# Designing a nanobody against molybdenum cofactor cytidylyltransferase

Our target is molybdenum cofactor cytidylyltransferase from Bacillota, possibly a single domain of it: MEVEGIVLAAGLSTRTGDNYKMSLDIDGKSIIERCIEGMYDVCSKIIVVGGHRIEEIHSILSRYNKVKVVYNENYRDGMFSSVKEGVRHITKERFFFTPGDYPIINKNTYNAILKIDSDIVIPRFNERKGHPILIKSYLIEDLLNNCNYTSLRDFVRSKYAIIIDVNDSGVLKDVDTMEDYDSVMKIVLDNKENMIKKLQITI

The starting nanobody, numbered sequentially along its chain: QVQLQESGGGLVQAGGSLRLSCKASGITSSILYATWYRQAPGKERELVALISILGSIITVDSVKGRFTISRDNVQNTVYLEMNNLKPEDTAVYYCNAGFVGRRPSYWGQGTQVTVSS

Every structure and outcome here comes from prediction, and no affinity has been measured.

## CDR3, CDR2 and the target's aspartates

We begin with P104G in CDR3, and this variant is predicted to gain affinity. The binder's Pro104 has no lasting contact with the target, whereas Gly104 makes a backbone hydrogen bond to the target's Asp25. Glycine has the backbone NH that proline lacks, and it frees the loop to bend, which probably explains the gain. The design comes out ahead despite losing a salt bridge from the binder's Arg103 to the target's Glu33, and becomes our parent sequence.

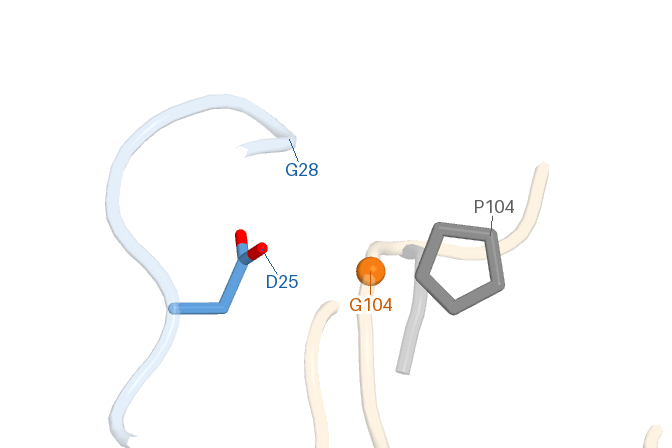
P104G near the target's Asp25 and Gly28, with the old side chain gray, the new one orange and target residues blue. Here and below, any dashes link polar atoms that lie close in one sampled model; the discussion ignores those that don't recur across predictions.

With V100Q, also in CDR3, the binder is expected to bind far less avidly. Val100 only grazes the target's Asn19, yet with glutamine there, the complex cannot be modelled reliably. So faint a contact does not explain so large a loss. We keep valine.

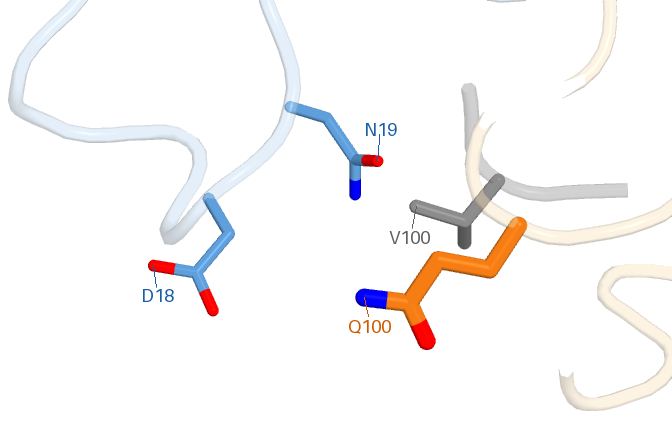
V100Q beside the target's Asp18 and Asn19.

Over in CDR2, S52T is predicted to bind more tightly. Ser52 hydrogen-bonds to Asp182 on a target helix. Threonine keeps that bond and also rests against the aspartate, while the binder's framework Leu47 picks up contact with the target's Leu189. The extra methyl group plausibly snugs up the fit without sacrificing the hydroxyl. Thr52 joins the parent sequence.

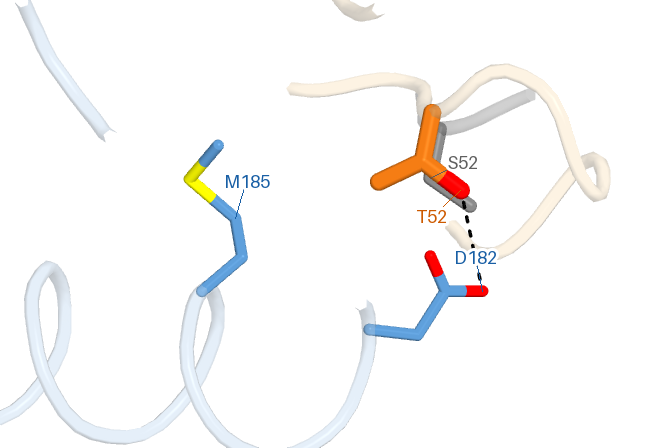
S52T with the target's Asp182 and Met185.

Next comes G104A in CDR3, and predicted affinity decreases relative to the parent sequence. Glycine's backbone hydrogen bond to the target's Asp25 gives way to a faint touch, and the binder's Leu32 loses its contact with that aspartate too. Alanine has a backbone NH, so an NH alone is not enough. The loop seems to need glycine's flexibility or small size, and Gly104 stays.

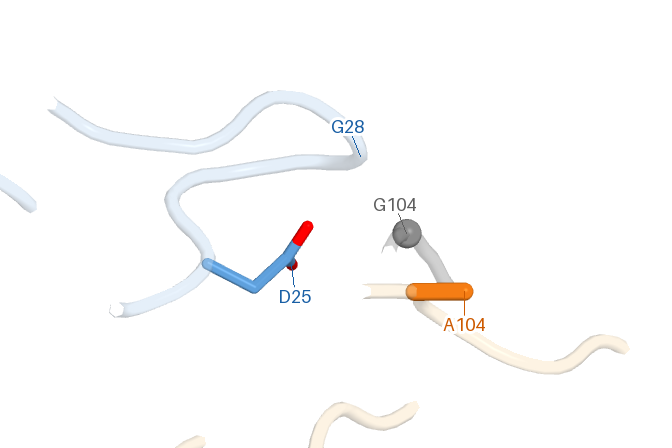
G104A near the target's Asp25 and Gly28.

## CDR1 and the neighbouring loops

Against the parent sequence, Y33V in CDR1 likely loses on binding by a wide margin. Tyr33 hydrogen-bonds to the target's Asp25 and to the backbone of Asp27 and Gly28, and it lies against Asp25, Asp27 and Met185. With valine, no dependable binding arrangement emerges. A short side chain with no hydroxyl presumably cannot span the target's loop and helix as tyrosine does, so we keep Tyr33.

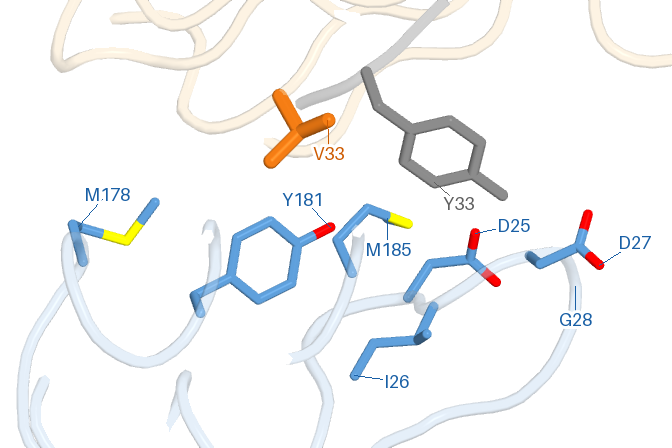
Y33V among target residues including Asp25, Asp27, Gly28 and Met185.

The prediction for I53V, in CDR2, is that it greatly weakens binding. Ile53 only brushes the target's Met178, but trimming one carbon leaves the binder's placement uncertain. The contacts do not account for this, though isoleucine might be supporting the shape of its own loop. Ile53 stays.

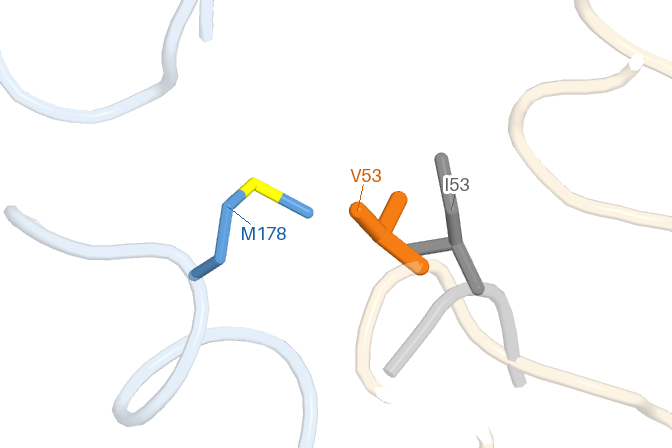
I53V next to the target's Met178.

The V100L variant, back in CDR3, is predicted to gain affinity. In the current parent sequence, Val100 has no consistent target contact, and leucine just reaches the target's Leu24. That is thin evidence for a mechanism. Given what glutamine did, the position may prefer a greasy side chain, with leucine's longer reach a bonus. We carry Leu100 forward.

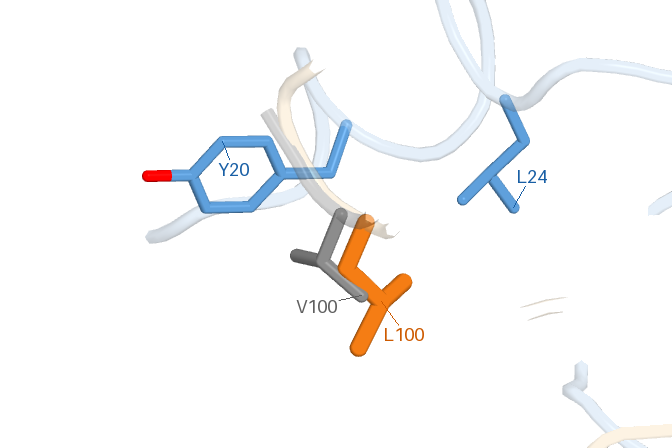
V100L near the target's Tyr20 and Leu24.

With G104R in the same loop, the binder is expected to bind less avidly. A positive charge near the target's Asp25 sounds attractive, but arginine hardly meets it, and the backbone hydrogen bond disappears. Proline, alanine and arginine all lack that bond, which suggests that backbone geometry matters more here than charge. We stay with glycine.

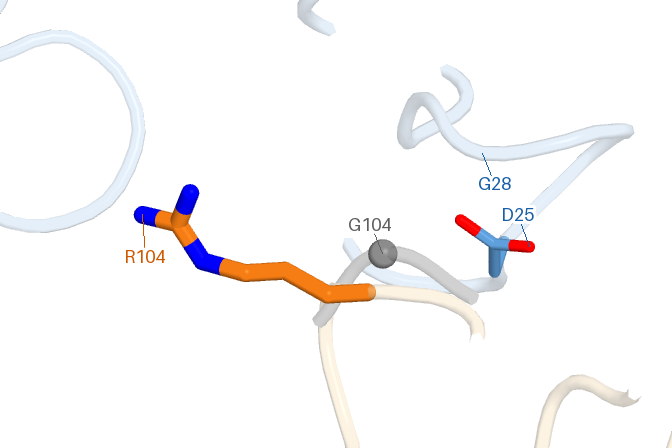
G104R near the target's Asp25 and Gly28.

## CDR2 along the Asp182 helix

Now take T52S, a return to the starting residue: it is predicted to bind more loosely. Serine still hydrogen-bonds to the target's Asp182 but no longer nestles against it. Elsewhere, the binder's Ile58 gains contact with the target's Leu189, while the binder's Val60 loses contact with the target's Glu193. The comparison favors threonine in both directions, consistent with a useful methyl group, so Thr52 stays.

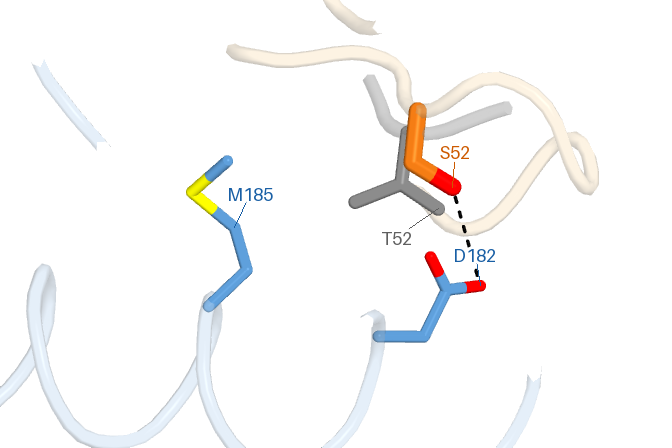
T52S with the target's Asp182 and Met185.

For L54K, computed affinity falls below that of the parent sequence. Leu54 sits against the target's Met178, Glu179 and Asp182. Lysine keeps contact with Met178 and Asp182 and forms a salt bridge with Glu179, and the binder's Thr52 gains contact with the target's Met185. On paper that looks good, and the contacts alone do not explain the loss. Perhaps the salt bridge fails to repay the cost of stripping water from the charges and restraining a flexible chain. We keep leucine.

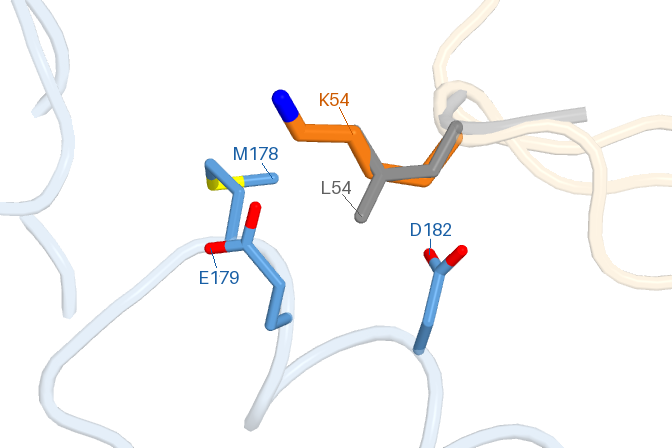
L54K with the target's Met178, Glu179 and Asp182.

Against the parent sequence, S56N likely loses on binding. Ser56 hydrogen-bonds to the target's Asp182 and rests against Lys186. Asparagine preserves the bond but gives up the lysine contact, and the binder's Leu50 loses its hold on the target's Met185. The larger amide may satisfy the aspartate at the expense of the surrounding fit. Ser56 remains.

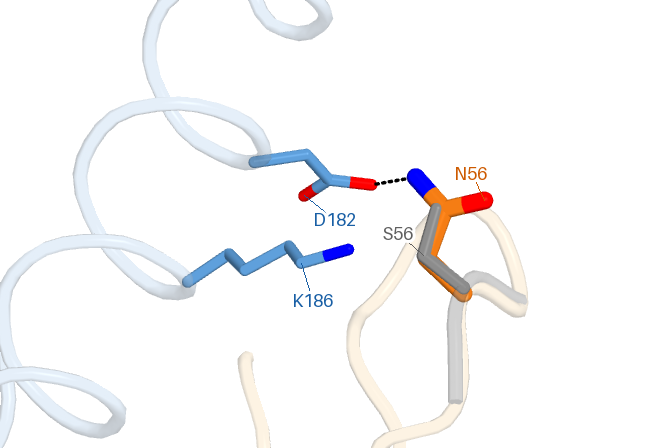
S56N with the target's Asp182 and Lys186.

## Around the Asp25 loop and the flanking helices

The calculation says that L32G, in CDR1, weakens binding severely. Leu32 fits against the target's Leu24, Asp25 and Tyr181, linking the loop to the helix. With glycine, the binder has no trustworthy position on the target. Removing the side chain probably leaves a gap in a largely hydrophobic patch, and may loosen CDR1 as well. We keep Leu32.

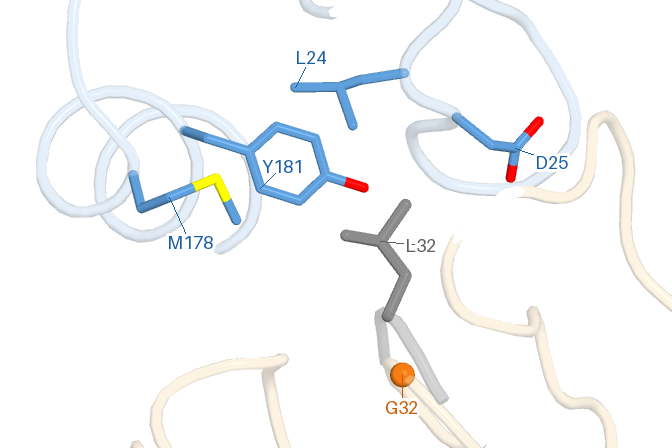
L32G among the target's Leu24, Asp25, Met178 and Tyr181.

The R103K variant, in CDR3, is predicted to lose affinity. Arg103 by now hydrogen-bonds to the target's Ser59 and lies against Ser59 and Ile60, on another helix. Lysine carries the same charge but only skims those residues. Arginine's reach and its flat, hydrogen-bonding guanidinium group appear to be what count, so it stays.

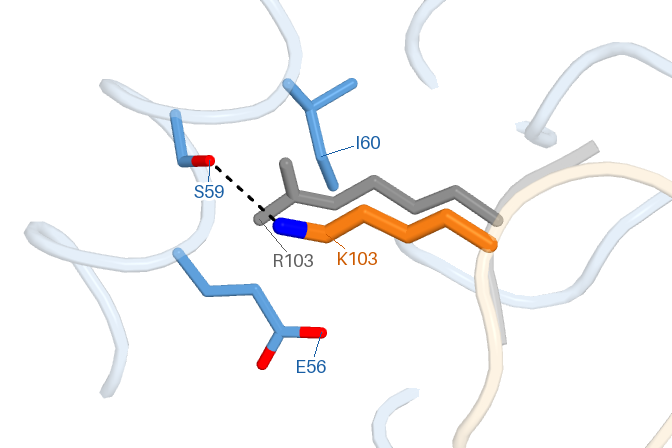
R103K near the target's Glu56, Ser59 and Ile60.

With Y33R in CDR1, the binder is expected to bind much less avidly. Tyrosine's hydrogen bonds to the target's Asp25 loop and its contact with Met185 are given up for a design that cannot be placed with any certainty. Arginine offers length and a charge complementary to the target's Asp25 and Asp27, yet it fares badly, as valine did. The site probably wants a rigid ring tipped with a hydroxyl, and Tyr33 stays.

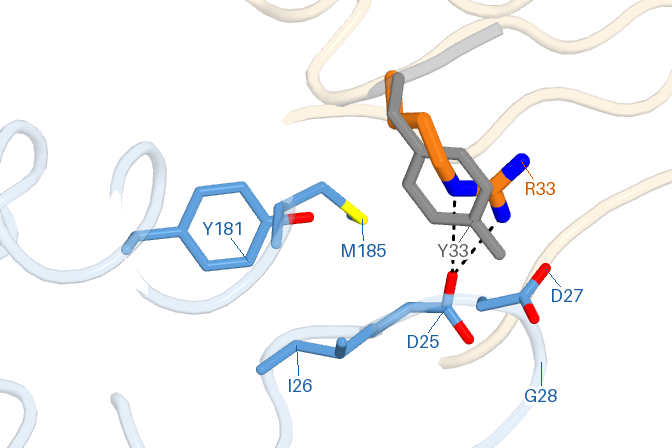
Y33R among target residues including Asp25, Asp27, Tyr181 and Met185.

As for L54Y in CDR2, it is predicted to bind far more loosely. Of leucine's partners on the target, tyrosine keeps Met178 and loses Glu179 and Asp182. The binder's Ser56 settles against the target's Asp182, but the binder's Val60 loses contact with the target's Glu193. Taken with the lysine result, this suggests that a compact aliphatic side chain sits best against this helix. Leu54 remains.

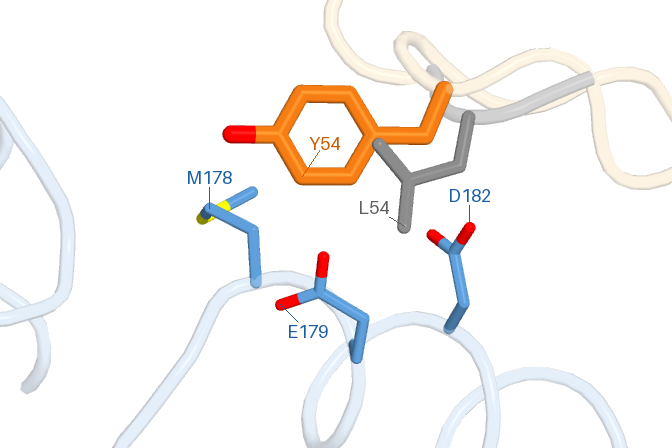
L54Y with the target's Met178, Glu179 and Asp182.

For S105N in CDR3, predicted affinity increases relative to the parent sequence. Ser105 makes only glancing contact with the target's Asp25 and Gly28, whereas asparagine lies properly against Gly28. Glycine leaves its backbone accessible, and the larger side chain plausibly covers that surface better. We adopt Asn105.

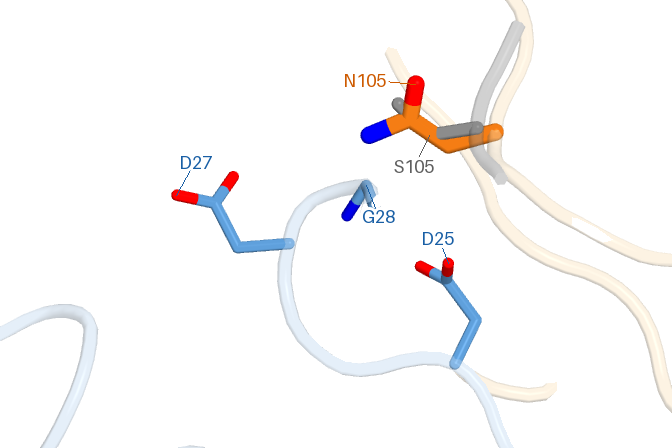
S105N with the target's Asp25, Asp27 and Gly28.

## What this target wants

The best design combines S52T, V100L, G104 in place of Pro104, and S105N. It has a confidently modelled interface and is predicted to bind far better than the starting nanobody.

Its sequence is: QVQLQESGGGLVQAGGSLRLSCKASGITSSILYATWYRQAPGKERELVALITILGSIITVDSVKGRFTISRDNVQNTVYLEMNNLKPEDTAVYYCNAGFLGRRGNYWGQGTQVTVSS

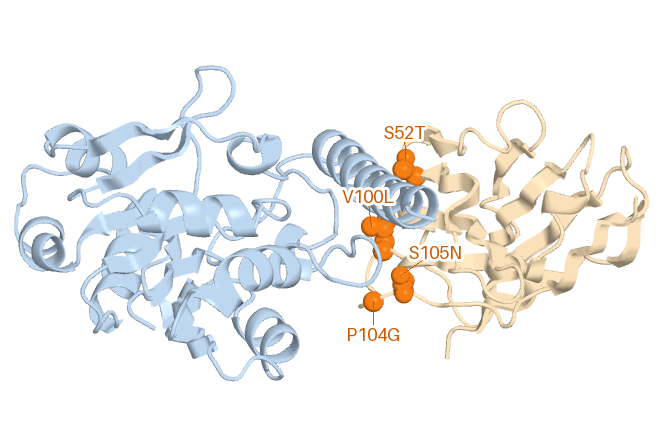
The whole final complex, with the target pale blue, the binder pale orange and side chains that differ from the start shown as orange spheres.

At the target's Asp25 loop, the predictions favor a binder with Leu32 for hydrophobic contact, Tyr33 for its ring and hydroxyl, Gly104 for a backbone hydrogen bond, and Asn105 to cover the target's Gly28. Nearby they favor aliphatic Leu100, which ends up against the target's Asn19, and Arg103 reaching the target's Ser59 and Ile60.

Along the target's Asp182 helix, they favor small hydroxyl side chains at binder positions 52 and 56, threonine and serine respectively, with aliphatic Ile53 and Leu54 between them. The binder's Leu47, Leu50 and Ile58 add hydrophobic contact along this helix, while its Tyr37 and Asp61 pair with the target's Lys192 and Lys197, though none of these was edited.

The predictions argue against shrinking binder positions 32, 33 or 53, putting an aromatic ring at 54 or glutamine at 100, and replacing Gly104. They also discourage adding positive charge simply because the target is acidic: at positions 33, 54 and 104, an uncharged residue that fits is predicted to bind better.